Scientist: The surface this minibinder covers is a stretch of strands and loops on a thermonuclease family protein from Bacillaceae, with aromatic and aliphatic side chains among polar ones.

The target sequence is: MLDLYNYKSTILKVVDGDTFKIKLDLGFRFSHQTELRLLRIDTPEVKKYPGRYKYDEEIAIGKQISDWVRTRIEGREVELQTQLDENDKYGRVLAEVFYEQENGKWVNLNQEMLDLGFDKQIIQEKLESSTTIEIPA

The starting binder, 91 residues long, is: HDEDDEEFEGFDPDERELLRYERRRAERNGIDPAQYGPRQIIHALAIYESFLKQLLRKLRRDPKSSPERIRQLEELLERARRVRRKLRARQ

Folding the sequences together gives this model.
């Protein structure tokens, strides 16, 4: 979208597959440290909070997805199409995340994860049907 | 001399920094800088200002917010407003 203002950001920590701690670059050496939630995707939980998951295997898969994300973006500069979360009073951002692969190609992380089926509902449906789930390297 | 100096005539150094930032953003997104003129910059700055205003509102409500961070955001917002106003006046 040509009208969106992209921000440079450093991913400080991958908390789980769809939630990161970031340093958002607002220009002129000014930054805002906050939490980022990925737009459009909800990954499986990485902890067994009651009512937040359906299957024990879902948690293990959530951890694998988190590791997959971490190897790609943690500690790196990314570009964000972002907006403030209106429901959060501390300035959390909702974002599409673009990162550079080793071949120099920029990739939308949100879309890549959706294409790979990393969404919680998809994972739960596969577990319910006893479908084998493999998280790529 | 920077080739930008004639294009940015009438803008203060801090305002020129913002304009260069916008040009780099356009380049990173694959937009030809020759196709990214004042109207596109005006629109992009309006979006940037909206984000800064919302962030300022949230930080001002939080008693743990740094007064220095708030002042820096206020300065960024004022700079964006000046640049957008100057660009509009030239249209």
């Amino acid at each position: 979208m040509l009208d969106l203002y992209n921000y440079k950001s450093t991913i400080l920590k991958v908390v789980d597959g769809d939630t990161f701690k970031i340093k958002l670059d607002l220009g002129f050496r000014f930054s805002h440290q906050t939490e980022l939630r990925l737009l459009r995707i909800d990954t499986p939980e990485v902890k067994k909070y009651p009512g937040r998951y359906k299957y024990d295997e879902e948690i293990a898969i959530g951890k694998q997805i988190s590791d997959w994300v971490r190897t790609r973006i943690e500690g790196r500069e990314v570009e964000l199409q972002t907006q403030l979360d209106e429901n959060d009073k501390y300035g959390r951002v909702l974002a599409e995340v673009f990162y550079e692969q080793e071949n120099g190609k920029w990739v939308n992380l949100n879309q890549e994860m959706l294409d790979l089926g990393f969404d919680k509902q998809i994972i739960q449906e596969k577990l319910e049907s006893s479908t084998t789930i493999e998280i790529p390297a | 001399h920077d080739e930008d100096d004639e294009e940015f005539e009438g803008f203060d150094p801090d305002e020129r920094e913002l304009l260069r930032y916008e040009r780099r953003r356009a380049e990173r997104n694959g937009i030809d800088p020759a196709q990214y003129g004042p109207r596109q910059i005006i629109h992009a700055l309006a979006i940037y200002e909206s984000f800064l205003k919302q962030l300022l509102r949230k930080l001002r409500r939080d008693p743990k917010s740094s007064p220095e961070r708030i002042r820096q955001l206020e300065e960024l917002l004022e700079r964006a407003r000046r640049v957008r106003r100057k660009l509009r006046a030239r249209q």

Colleague: Binder helices 2, 3 and 4 lie against that surface. Every structure and outcome here is a computed prediction, and none is measured.

Scientist: What does L55I do? Binder Leu55, in helix 3, rests against target His32 and Leu84.

Colleague: It is expected to reduce affinity, so leucine stays. The mutant has no reliable pose to inspect, but isoleucine branches closer to the backbone and may fit this helical site less well.

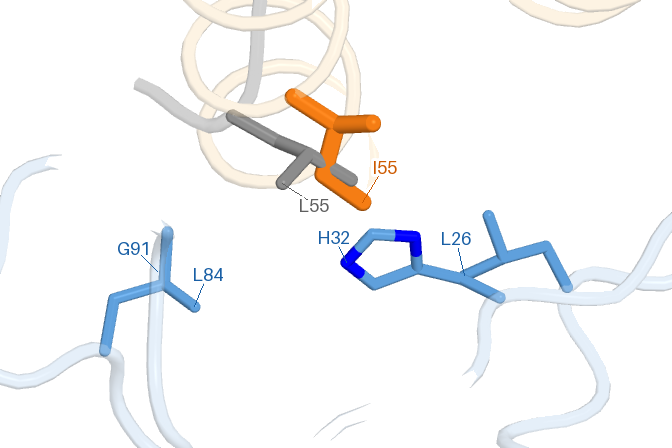
L55I near target Leu26, His32 and Leu84, with the old side chain gray, the new one orange and target residues blue. The close-ups each come from a single predicted structure, whose polar contacts are dashed; the discussion ignores those that don't recur across predictions.

Scientist: What about D14H, R28K and I47V together? In helix 2, Asp14 grazes target Phe28, while Arg28 touches target Lys8 and forms a salt bridge with Glu79. Ile47 in helix 3 meets target Asp3 and Tyr5.

Colleague: That is a predicted loss, and the edits are dropped. With no dependable placement for the mutant, contacts cannot explain it or single out an edit.

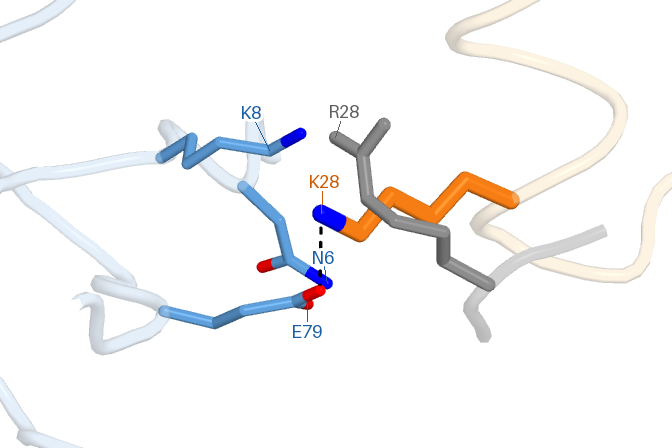
R28K beside target Asn6, Lys8 and Glu79.

Scientist: And Y21W? Binder Tyr21, in helix 2, lies against target Gly27.

Colleague: It is predicted to bind far better and becomes the working design. Trp21 keeps target Gly27 and also reaches Tyr5, while binder Arg25 gains a hydrogen bond to target Asn6. The larger ring probably covers more of this surface.

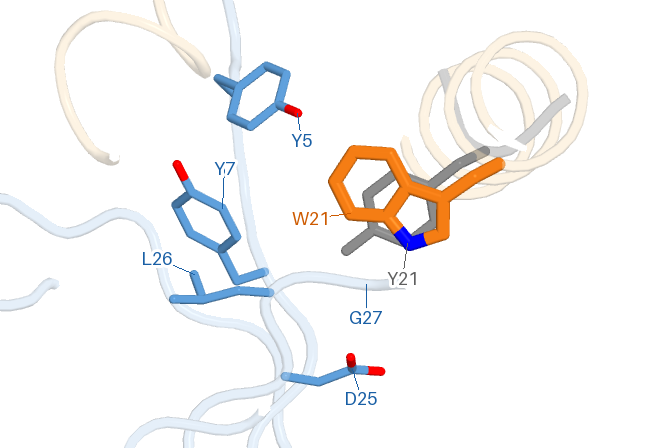
Y21W with target Tyr5, Tyr7 and Gly27.

Scientist: In helix 4, Arg69 touches target Phe30 and hydrogen bonds to the backbone of Ser31. How does R69Y fare?

Colleague: It is expected to hurt, so it is set aside. Tyr69 contacts target Phe30 and His32, hydrogen bonding to the latter. However, binder Arg25, Tyr48 and Phe51 lose contacts with target Asn6, Tyr7 and Gln83, respectively, which may outweigh the local gain.

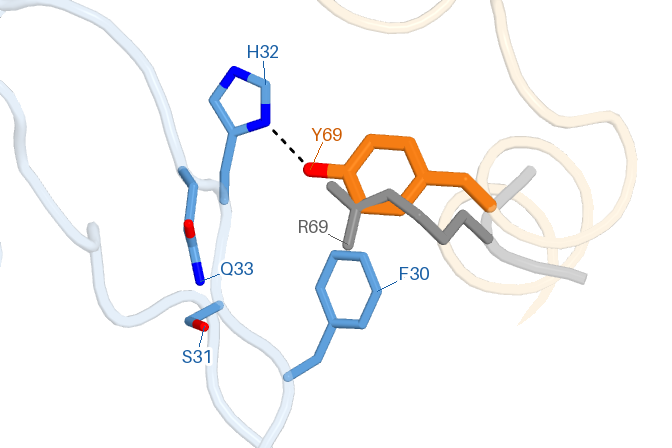
R69Y near target Phe30, Ser31 and His32.

Scientist: What about L76I, where the helix 4 leucine sits against target Phe28 and Phe30?

Colleague: That is a predicted gain, and it carries forward. Ile76 touches the same rings, so the contacts leave the reason open. Its shape may simply suit them better.

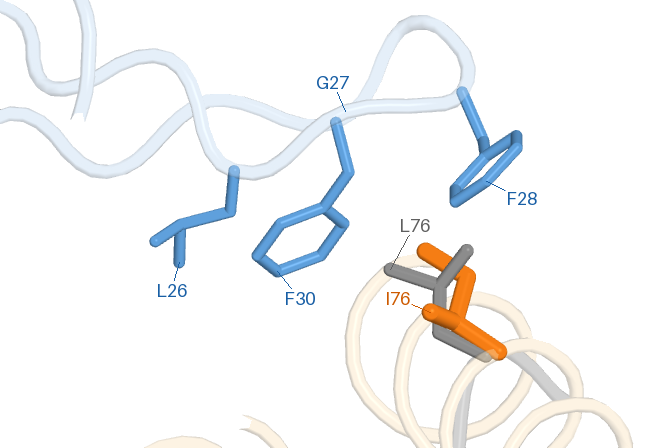
L76I beside target Phe28 and Phe30.

Scientist: Take L18S, R25H and R28A, all in helix 2. Leu18 touches target Phe28, Arg25 touches target Tyr5, and Arg28 meets target Lys8 and pairs with Glu79.

Colleague: The set is predicted to be very damaging and is discarded. No convincing complex emerges. Removing both a hydrophobic contact and a salt bridge could explain it, though the individual costs are unknown.

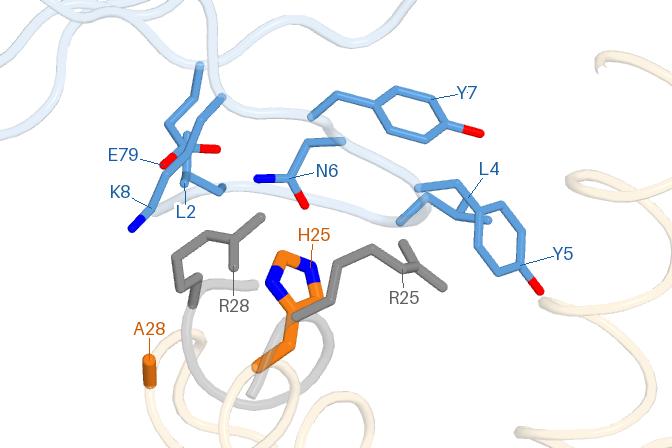
R25H and R28A, overlaid on the earlier pose, near target Tyr5, Lys8 and Glu79.

Scientist: Phe51 in helix 3 nestles among target Leu24, Leu26, Gln83 and Leu84. What happens with F51L?

Colleague: It is expected to reduce affinity sharply, leaving the working design unchanged. The binder shifts, and Leu51 touches target Tyr7, Leu24 and Leu26 but no longer Gln83 or Leu84. Binder Asn29 also loses its hydrogen bond to target Asn6. In this background, the ring may help hold the binder in position.

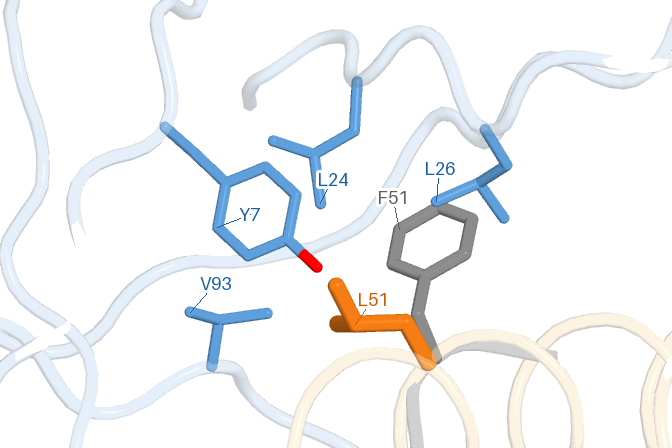
F51L with target Tyr7, Leu24, Leu26 and Val93, the old binder overlaid on the new pose.

Scientist: And F51V, replacing that same ring among the target leucines?

Colleague: Another large predicted loss, also dropped. The mutant cannot be placed reliably. Valine is shorter still and less suited to a helix, and either could matter.

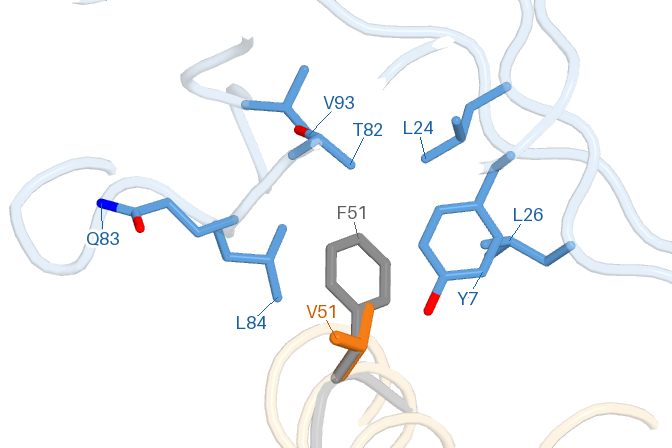
F51V, overlaid on the earlier pose, among target Leu24, Leu26 and Leu84.

Scientist: What does E17S do? Glu17 in helix 2 leans on target Phe28.

Colleague: It is predicted to bind far worse, so glutamate stays. Ser17 hardly reaches that ring. Glutamate's longer carbon chain probably supplies useful packing despite its charged tip.

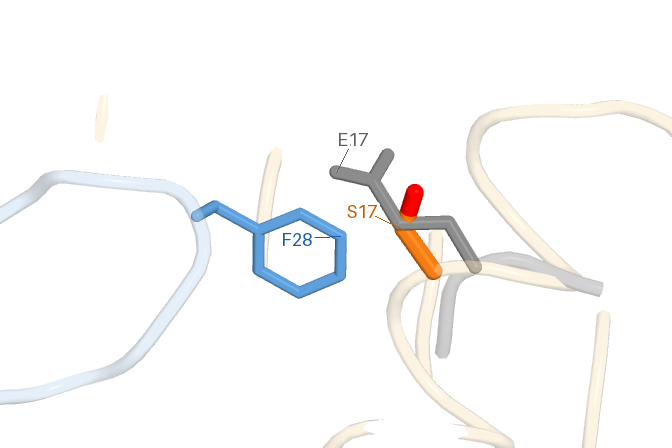
E17S beside target Phe28.

Scientist: Gln72 in helix 4 lies against target Phe30. How about Q72Y?

Colleague: It is expected to hurt badly and is not kept. There is no trustworthy pose to explain why, though a rigid ring may not fit where flexible glutamine does.

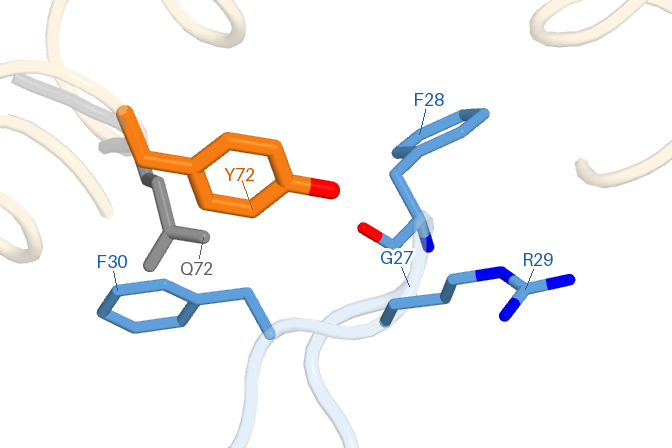
Q72Y, overlaid on the earlier pose, near target Phe28, Arg29 and Phe30.

Scientist: And N29L? Asn29 in helix 2 hydrogen bonds to target Asn6.

Colleague: A predicted loss, so asparagine remains. Leu29 still touches target Asn6, but its side chain cannot hydrogen bond, and binder Ala44 loses contact with target Tyr5. This spot seems to prefer a polar partner.

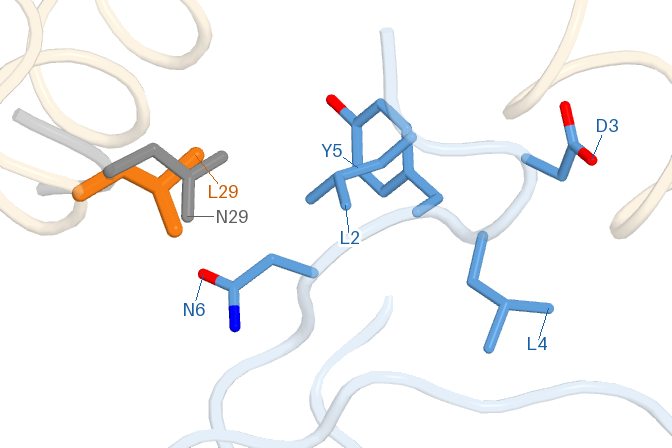
N29L near target Tyr5 and Asn6.

Scientist: What about E22M, Y48H and R69Y? Glu22 in helix 2 has no consistent contact. Tyr48 in helix 3 touches target Tyr7 and bonds to the Leu26 backbone. Binder Arg69 still meets target Phe30 and Ser31.

Colleague: Together they are expected to enhance affinity, and all enter the working design. Met22 touches target Tyr5. His48 contacts target Tyr5, Tyr7 and Leu26, keeping the backbone hydrogen bond and adding one to Tyr7. Tyr69 again bonds to target His32. The pose moves, giving binder Asp14 a salt bridge to target Arg29, while binder Glu17 and Trp21 leave target Phe28 and Gly27, respectively. R69Y alone is a predicted loss, so its companions may offset it or change its setting.

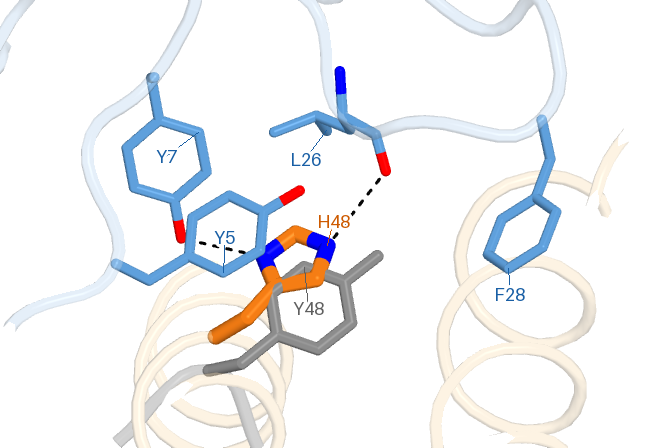
Y48H among target Tyr5, Tyr7, Leu26 and Phe28.

Scientist: Binder Arg25 now touches target Asn6 and hydrogen bonds to the Leu4 backbone. What does R25G do?

Colleague: It is predicted to be tolerated, with little change, and the working design stays as it is. Gly25 only brushes target Asn6, while binder Phe51 picks up target Leu26. The arginine side chain appears dispensable in this pose.

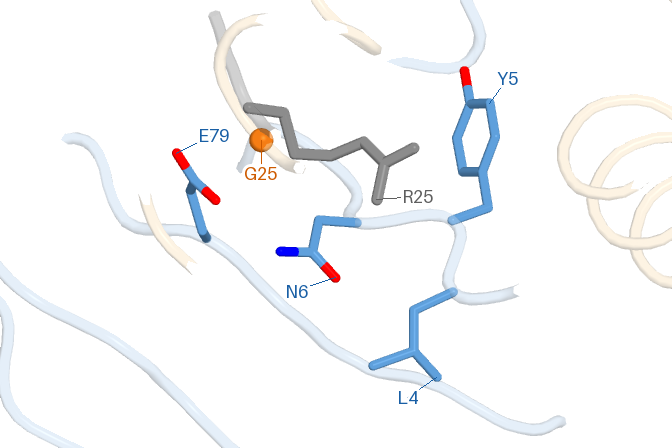
R25G near target Leu4, Tyr5 and Asn6.

Scientist: Consider H48Q, K58F and R79I. His48 engages target Tyr5, Tyr7 and Leu26. Lys58 in helix 3 touches target Gly91 and bonds to the Asp85 and Asp88 backbones. Arg79 in helix 4 rests on target Phe28.

Colleague: This mutant is predicted to bind far worse and is dropped. Gln48 retains only target Tyr7. Phe58 touches target Leu84 and Gly91 without the hydrogen bonds, and Ile79 keeps target Phe28. Binder Asp14 also loses its salt bridge. The missing polar contacts may contribute, but no edit is isolated.

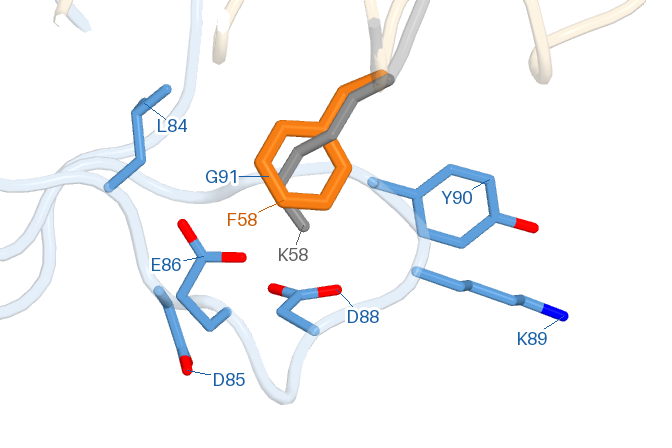
K58F beside target Leu84, Asp85, Asp88 and Gly91.

Scientist: How about D14L, R25G and F51L? Binder Asp14 touches target Phe28 and pairs with Arg29. Binder Arg25 meets target Leu4 and Asn6, and binder Phe51 now contacts target Tyr7, Leu24, Leu84 and Val93.

Colleague: The combination is predicted to be advantageous and is kept. Leu14 lies against target Phe28 and Arg29, the Gly25 backbone hydrogen bonds to target Asn6, and Leu51 touches just target Tyr7. Binder Glu17 takes over the salt bridge, Asn29 bonds to target Asn6 again, and binder Ser50 reaches target Leu84, although binder Lys58 loses its bonds to the target's Asp85 and Asp88 backbones. These rearrangements may accommodate F51L, despite its large predicted loss alone in the earlier background.

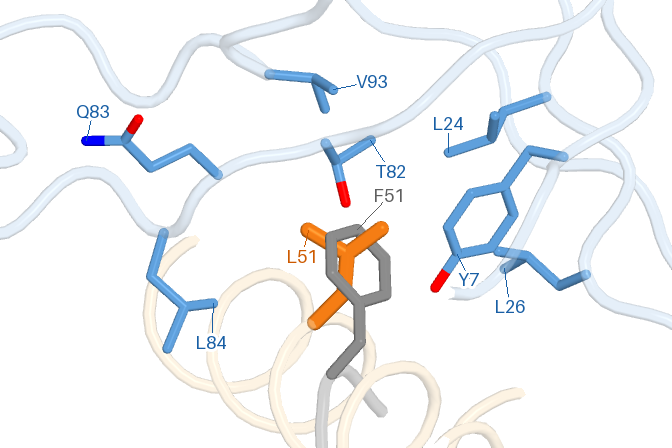
F51L among target Tyr7, Leu24, Leu84 and Val93.

Scientist: And L55F, A80F and V83A? Binder Leu55 now touches target Leu26 and His32, while Ala80 and Val83 in helix 4 skim target Phe28.

Colleague: A large predicted loss, so none is retained. Phe55 reaches target Leu24, His32, Thr34 and Val93, Phe80 grazes target Leu26, and Ala83 makes no lasting contact. Binder Glu17 loses its salt bridge, and binder His48 and Gln54 lose hydrogen bonds to the target backbone. The added bulk may pull those partners out of alignment.

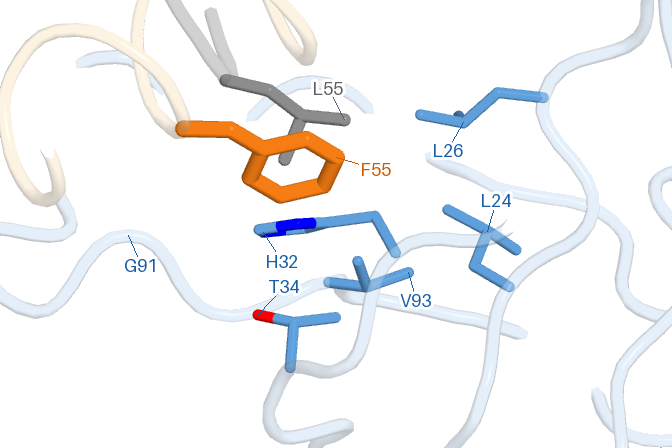
L55F with target Leu24, His32, Thr34 and Val93.

Scientist: What about I47Q, R79N and V83D? Binder Ile47 touches target Asp3, and binder Arg79 rests on target Phe28, which binder Val83 only brushes.

Colleague: They are expected to reduce affinity greatly and are dropped. Gln47 keeps target Asp3 and adds a hydrogen bond to the Leu4 backbone, Asn79 keeps target Phe28, and Asp83 has no stable partner. Binder Leu14 loses target Phe28 and Arg29, and binder Glu17 loses its salt bridge, which may cost more than the new bonds supply.

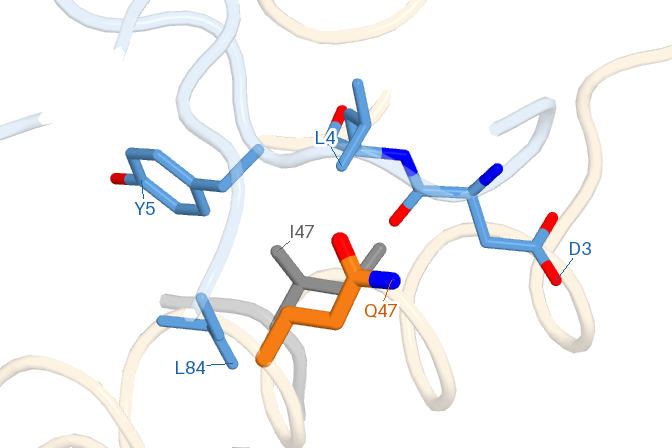
I47Q near target Asp3, Leu4 and Tyr5.

Scientist: Which design comes out best overall?

Colleague: The one carrying D14L, Y21W, E22M, R25G, Y48H, F51L, R69Y and L76I. It is predicted to bind far better than the start, with a confidently modelled interface.

Its sequence is: HDEDDEEFEGFDPLERELLRWMRRGAERNGIDPAQYGPRQIIHALAIHESLLKQLLRKLRRDPKSSPEYIRQLEEILERARRVRRKLRARQ

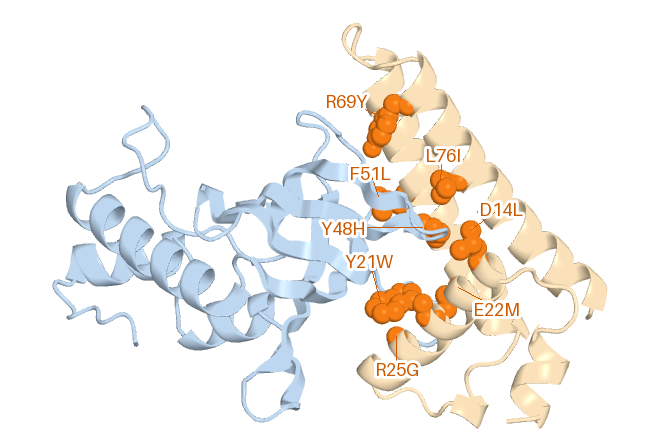
The final complex, with the target pale blue, the binder pale orange and side chains that differ from the start as orange spheres.

Scientist: So what does this target want from a binder?

Colleague: The predictions favor nonpolar cover for target Phe28 and Phe30, supplied by binder Leu14, Leu18, Leu73 and Ile76, with Gln72 and Arg79 alongside. They favor a large aromatic at binder position 21, where tryptophan ends up against target Lys8 and Glu79 and bonds to the Asn6 backbone. Binder Met22 covers target Tyr5, binder His48 offers a hydrogen-bonding ring to target Tyr7 and the Leu26 backbone, and binder Leu55 fits against target Leu26 and His32.

Around that packing, they favor polar partners: binder Glu17 for target Arg29, binder Arg28 for target Glu79, and binder Asn29 for target Asn6. They argue against serine at binder position 17, leucine at 29, valine at 51, isoleucine at 55 and tyrosine at 72. Binder Leu51 and Tyr69 appear in predicted gains only alongside other edits, so weigh each new contact against what the rest of the interface gives up.